The target is a bacterial BPSL0067 family protein: MSYVAANPEAYEGKKVGSGQCVAYVQIAANAPGTGTWKEGIKVIGSQPGTIAKGTVIATFVNGHYPNLSTGNHAAIYLSHDSAGIKVLDQWSGHPVTPRLISPHGGQGSASNDADAFSVVE

The starting nanobody, numbered sequentially like the target: QVQLVESGGGLVRTGGSLRLSCAASGSISRYDGIKWYRQAPGLQREWIATIFYDGITDYASSVEGRFTGSRENEETVYLYLNNLEPEDTAVYYCEVHVLSTWVSYWGQGTQVTVSS

In silico complex, binder last:
Amino acid sequence: MSYVAANPEAYEGKKVGSGQCVAYVQIAANAPGTGTWKEGIKVIGSQPGTIAKGTVIATFVNGHYPNLSTGNHAAIYLSHDSAGIKVLDQWSGHPVTPRLISPHGGQGSASNDADAFSVVE
Amino acid sequence: QVQLVESGGGLVRTGGSLRLSCAASGSISRYDGIKWYRQAPGLQREWIATIFYDGITDYASSVEGRFTGSRENEETVYLYLNNLEPEDTAVYYCEVHVLSTWVSYWGQGTQVTVSS
């Protein structure tokens, strides 16, 4: 079961909750506490149209969302293609905005690498 | 429409340095950042660095510690290439995505050649 925001764009330009990436997806999509999150399908490699717009996606380590200070991220999926994943996300100091996360093949930070994202279930 | 112009490429000996620049039409704040890619002959284009609109940077492991990106102003970023090796020989491209349209724009590329 995935978590889907009905109107993720309603939050553009706003700080949602604490302003951290997880707060946005929890409020916009009613996603539960991160300790319950399970890794679903990998976004890159799935066909366009398989994942609904508004679906919560995140980076995972060994099938779980880690409680790390860096290198983990959650966002709202809009669409994807070979250029990457179009999302809405926020992080500290940065309100909800659209972003293209490009595939980096495991290079750099996972939060900036489309290949690192899976559906949250 | 966005135009990107890379410059600063050239021929350099192993261990040398170059400064590449990418000039974008319009303010960088219209983009999520400027990304640098390179393509060596016969290979696929590879991502090497991102300079985000707030100046935060991210690098591929093959260049981390040797290449440094910085934002010069609202329209121009630099990529400093240090301790160059022959495997760094490639055409270097910058790329942006326009946030309002989701369209990617690429520059024409600048050649970097590192001689042994």

All structures and outcomes here are computed predictions, not laboratory measurements.

## Trial 1: positions 35, 58 and 102

The variant with K35->T in CDR1, D58->L in CDR2 and W102->D in CDR3, modelled with the target, is seemingly a weaker binder. Neither it nor the starting nanobody can be placed reliably on the target, so contacts cannot explain the difference.

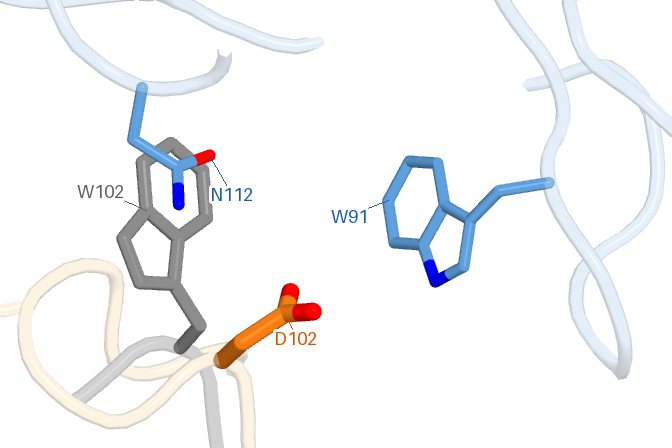
W102->D near target W91 and N112, with the old binder laid onto the new pose (old side chain gray, new orange, target residues blue). In every panel, a dashed line is a polar contact in that particular model; the discussion ignores those that don't recur across predictions.

## Trial 2: position 104

With S104->T in CDR3, the binder is predicted to bind more readily. A credible pose emerges, in which the new threonine grazes target L100. So light a contact hardly explains the gain, though a branched side chain may steady the binder's strand. This becomes the working design.

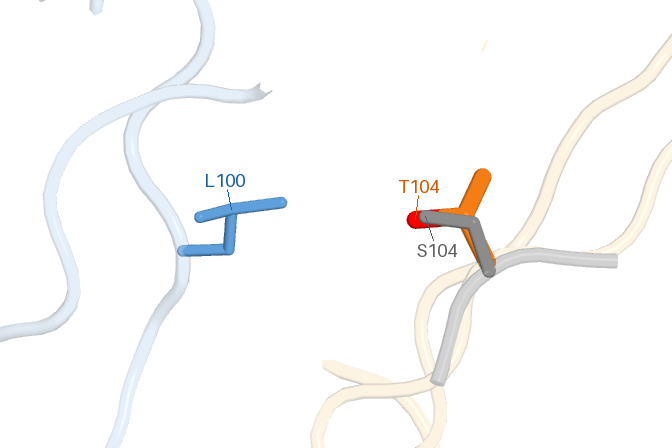
S104->T beside target L100.

## Trial 3: positions 32, 35 and 104

The D32->P, K35->S, T104->D variant performs far worse than the working design in the prediction. In CDR1, D32 rested against target R99 and K35 hydrogen-bonded to target S102. Proline restricts the loop, serine has less reach, and aspartate brings charge near target L100. Any of these could explain why the pose becomes uncertain.

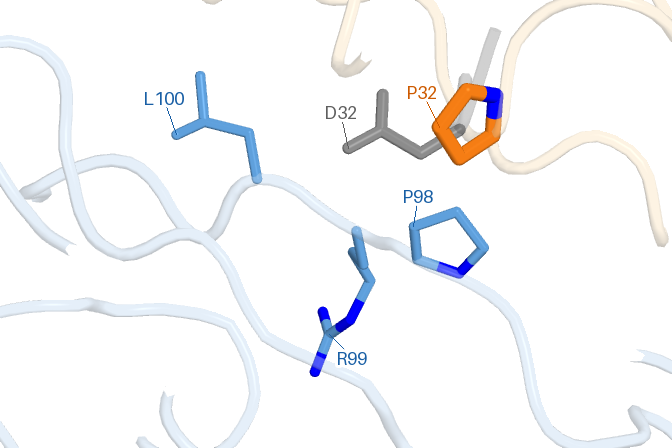
D32->P near target P98, R99 and L100, with the variant laid onto the earlier pose.

## Trial 4: positions 50, 58 and 102

If the binder undergoes T50->Q, D58->T and W102->D, its complex is expected to form far less readily. In CDR2, T50 only brushed target H104, but D58 hydrogen-bonded to the target's S109 backbone and N112. W102 covered target K86, P98, R99 and L100, a largely nonpolar surface poorly suited to aspartate. No dependable pose remains, and the three effects cannot be separated.

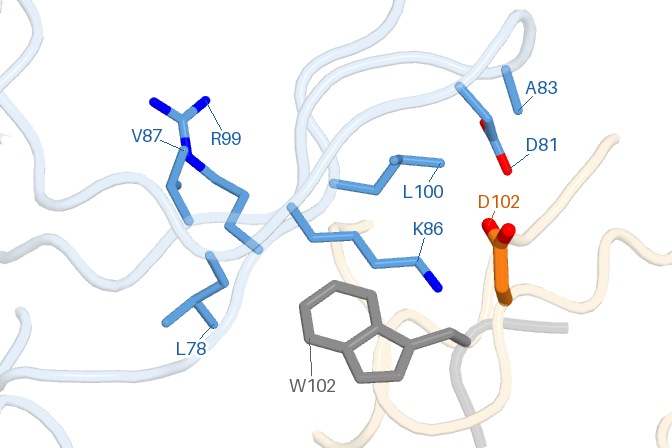
W102->D laid onto the earlier pose, near target residues including K86, R99 and L100.

## Trial 5: positions 35, 58 and 97

The K35->Y, D58->F, H97->F variant's predicted grip is looser than before, and its placement is unclear. In CDR3, H97 lay against target L100, a reasonable neighbor for phenylalanine. The other two substitutions put bulky rings where charged groups made hydrogen bonds, which may be the greater cost.

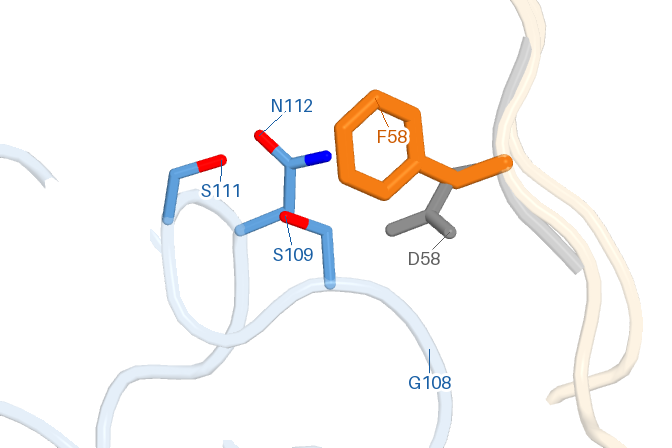
D58->F laid onto the earlier pose, near target G108, S109, S111 and N112.

## Trial 6: positions 50, 59 and 99

Together, T50->N, Y59->R and L99->D seem to hurt predicted binding badly. T50 and Y59 had only glancing contacts, with target H104 and G108 respectively, while L99 in CDR3 leaned on target P98. A carboxylate is a poor partner for a proline ring, but with the pose unresolved this is only one possible cause.

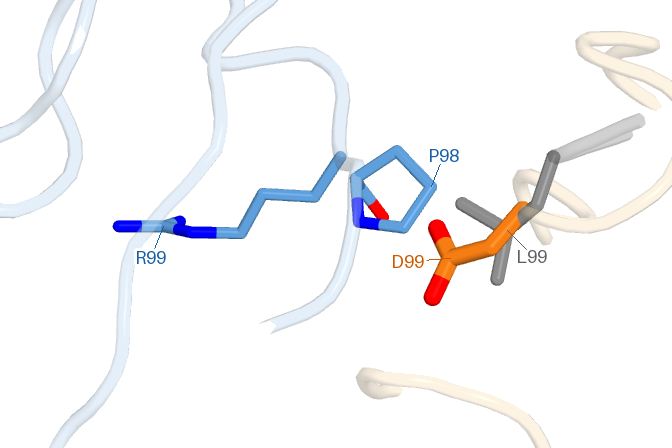
L99->D near target P98 and R99.

## Trial 7: positions 52 and 99

Modelled with the target, the F52->M, L99->T variant is seemingly a stronger binder. In CDR2, F52 sat against target N112, whereas M52 just reaches target H94. T99 keeps the contact with target P98 and adds R99, and binder Y31 settles against target H94 and P95. The smaller or more flexible side chains may let the loops seat better. Both are carried forward.

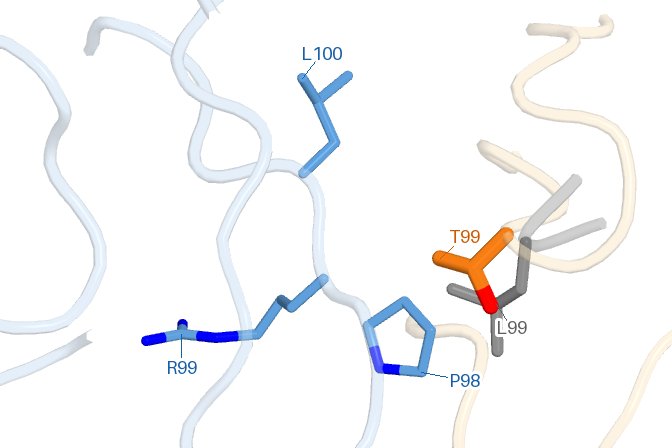
L99->T beside target P98, R99 and L100.

## Trial 8: position 53

With Y53->F in CDR2, the binder is predicted to bind far less readily. Only a hydroxyl is removed, and Y53 had no lasting contact with the target, yet the pose becomes unreliable. The contacts do not explain this.

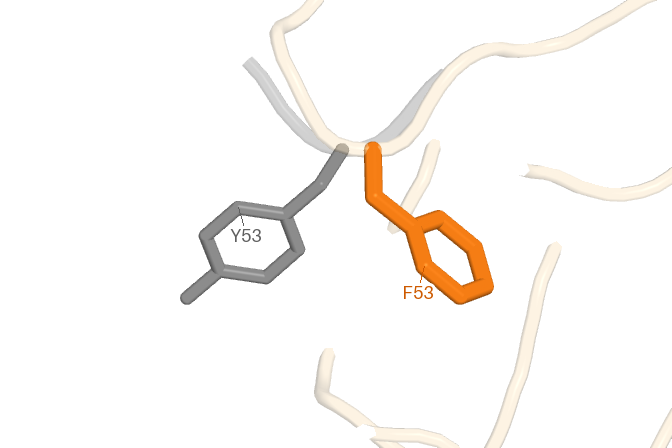
Y53->F laid onto the earlier pose, with no target residue close enough to draw.

## Trial 9: positions 35 and 53

The K35->Q, Y53->F variant performs better than the working design in the prediction. Where K35 hydrogen-bonded to target S102, Q35 bonds to both S102 and H104, plausibly because its amide can donate and accept. In the framework, W47 gains a hydrogen bond to target H104 and A60 meets target Q107, although Y31 and T99 lose contacts.

F53 still has no regular partner. Since Y53->F alone fares badly, glutamine makes the difference in this pairing. Both substitutions join the working design.

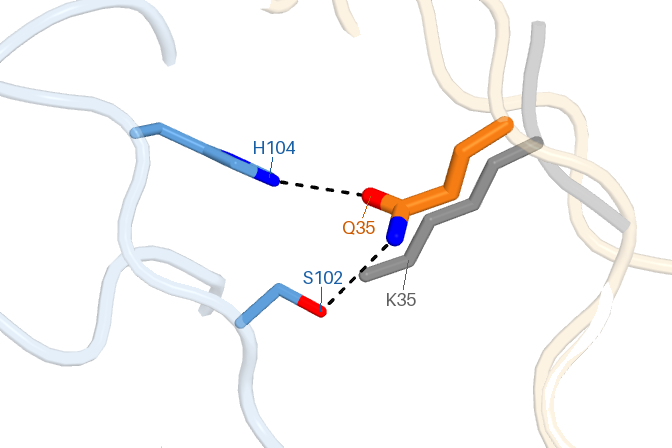
K35->Q beside target S102 and H104.

## Trial 10: position 58

If the binder undergoes D58->L, its complex is expected to form far less readily. D58 nestled against target G108 and S109 and hydrogen-bonded to the S109 backbone. Leucine has a similar shape but cannot make that bond, and the pose is no longer well defined. This single substitution suggests that D58 is a polar anchor, consistent with the earlier losses involving it.

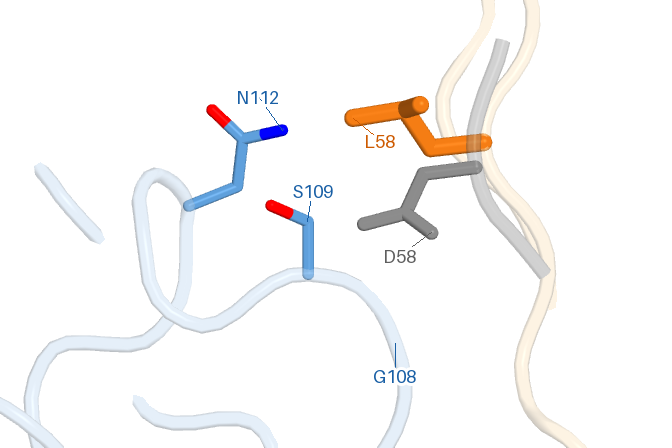
D58->L laid onto the earlier pose, near target G108, S109 and N112.

## Trial 11: positions 35, 54 and 100

The Q35->K, D54->G, S100->R variant's predicted grip is much looser than before. Lysine keeps the bond to target S102 but not to H104. In CDR2, D54's hydrogen bond to target H94 gives way to a glycine backbone bond to target W91. Binder position 100 stays out of steady contact, while W47 and A60 lose target G108 and Q107. The result fits a preference for Q35 without isolating it.

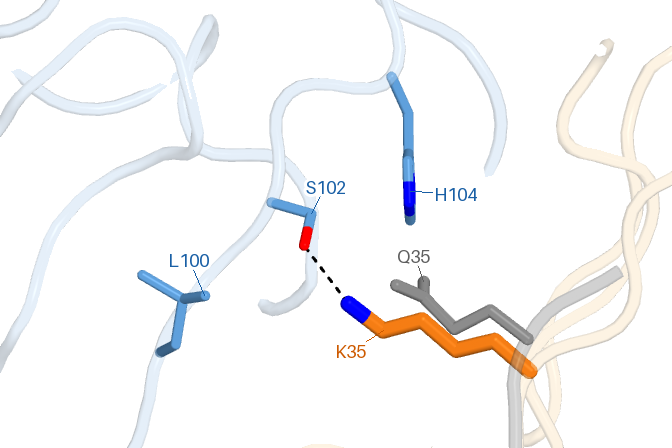
Q35->K near target L100, S102 and H104.

## Trial 12: position 33

The G33->H substitution in CDR1 seems to help predicted binding. Glycine offered the target nothing, whereas histidine lies against target W91, probably filling empty space with a ring suited to an aromatic neighbor. Binder Y31 gains target P95 and T97, and D54 bonds to target W91, though A60 loses target Q107. H33 is kept.

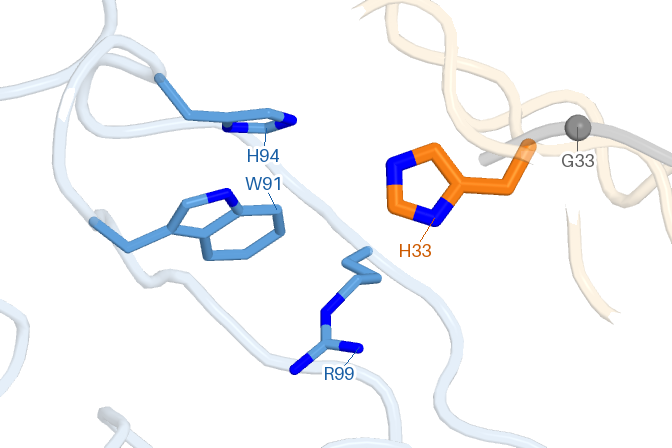
G33->H among target W91, H94 and R99.

## Trial 13: positions 34, 97 and 98

The I34->M, H97->F, V98->S variant, modelled in complex with the target, is seemingly a stronger binder. H97 touched target L100 and hydrogen-bonded to S102. F97 gives up that bond but spreads across target K86, R99 and L100, whose hydrocarbon portions suit a nonpolar ring. W102 gains target L78, while it and T99 lose R99, and D54 loses its bond to W91.

Binder positions 34 and 98 make no steady contact before or after, but could shape the loops, so F97 cannot take sole credit. All three are carried forward.

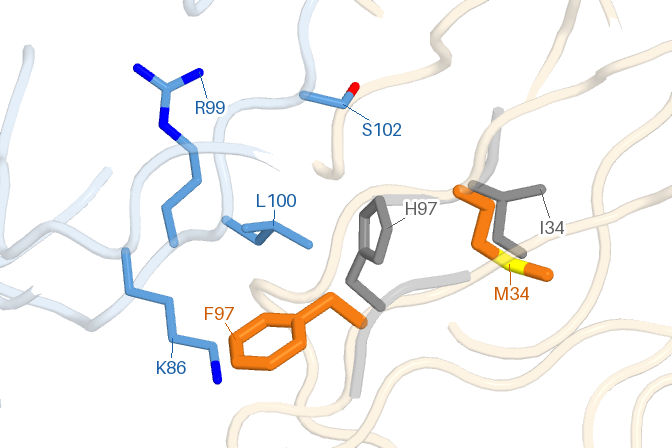
H97->F and I34->M, with target K86, R99, L100 and S102.

## Trial 14: positions 53, 99 and 104

With F53->T, T99->W and T104->Y, the binder is predicted to bind far less readily. W99 extends from target P98 to L78, K86, R99 and L100, and Y104 bonds to the target's A83 backbone and S102. However, the pose shifts, and both H33 and F97 lose target R99. T53 also lacks the contact with target H94 that F53 had by now acquired. The large rings may win local contacts at the expense of the overall fit.

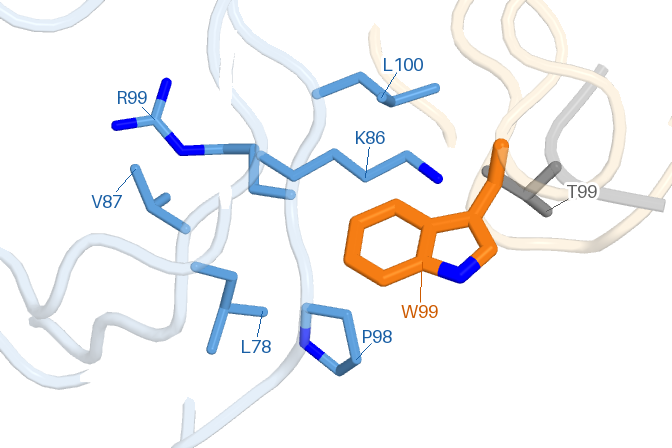
T99->W near target L78, K86 and P98 to L100, with the old binder laid onto the new pose.

## Trial 15: position 53

The F53->L variant performs worse than the working design in the prediction. Leucine fails to keep the contact with target H94, while F97 loses target R99 and W102 loses target L78. In this background, a flat ring appears to suit the target histidine better than a branched aliphatic chain does.

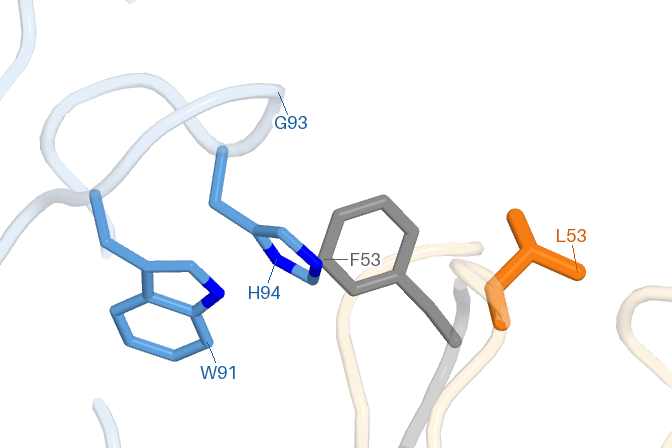
F53->L near target W91, G93 and H94.

## Trial 16: positions 53, 97 and 102

If the binder undergoes F53->N, F97->D and W102->D, its complex is expected to form far less readily. The rings that met target H94 and the patch of L78, K86 and P98 to L100 all disappear, and no trustworthy pose is found. Although target K86 and R99 are positive, added negative charge apparently does not replace the lost packing.

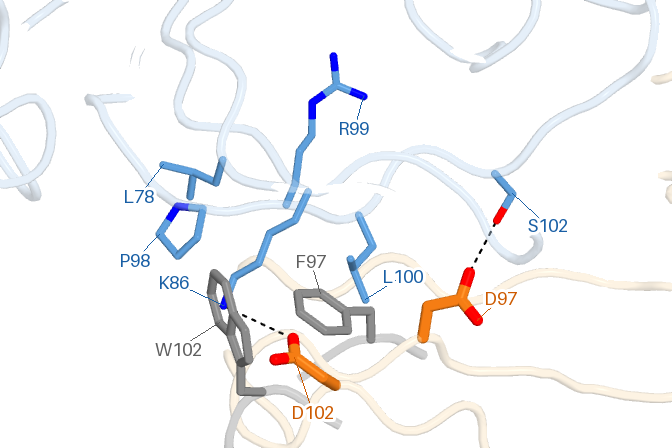
F97->D and W102->D near target L78, K86, P98 to L100 and S102.

## Trial 17: positions 33 and 35

The H33->D, Q35->Y variant's predicted grip is much looser than before. H33 lay against target W91 and R99, but D33 only skims R99. Y35 bonds to the target's L100 backbone instead of S102 and H104, and W47 also loses its bond to H104. Disrupting both CDR1 sites probably outweighs the new contacts made by F97 and W102.

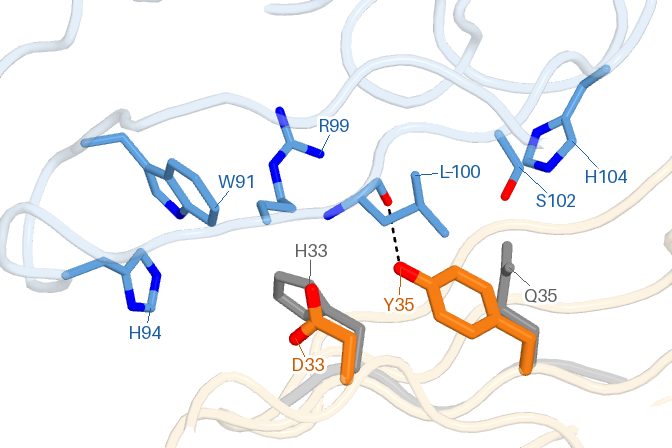
Q35->Y and H33->D near target W91, R99, L100, S102 and H104.

## What the target favors

The best design overall comes from trial 13, with a confidently modelled interface and far better predicted binding than the start: QVQLVESGGGLVRTGGSLRLSCAASGSISRYDHMQWYRQAPGLQREWIATIMFDGITDYASSVEGRFTGSRENEETVYLYLNNLEPEDTAVYYCEVFSTSTWVTYWGQGTQVTVSS

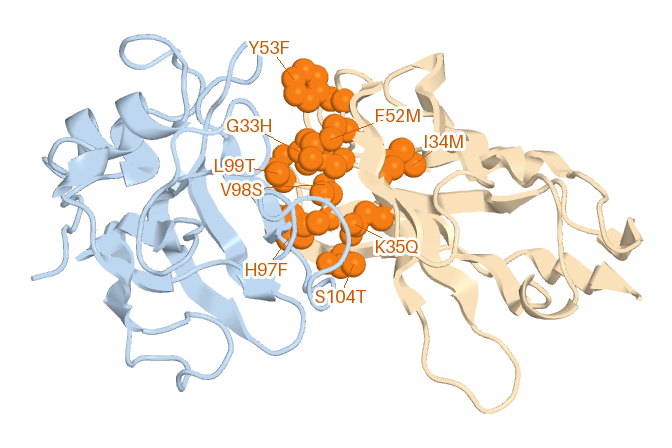
The final complex, with the target pale blue, the binder pale orange and side chains that differ from the start as orange spheres.

The predictions favor rings against two target surfaces. Binder F97 and W102 cover the patch formed by target L78, K86 and P98 to L100, with the compact T99 beside P98. Binder Y31, H33 and F53, joined by M52, meet the region around target W91, H94 and P95.

Elsewhere they favor well-placed hydrogen bonds. An amide at binder position 35 reaches target S102 and H104, and a carboxylate at 58 engages the target's S109 backbone and N112. Framework residues W47 and S61 add bonds to target H104 and Q107. Threonine is preferred to serine at binder position 104, for reasons the contacts leave unclear.

The predictions argue most directly against leucine at binder positions 58 and 53. With less certainty, since these substitutions come in groups, they also disfavor aspartate at 33, 97, 99 or 102 and bulky rings at 35, 99 or 104. Context matters too, as F53 is tolerated alongside Q35 but fares badly alongside K35.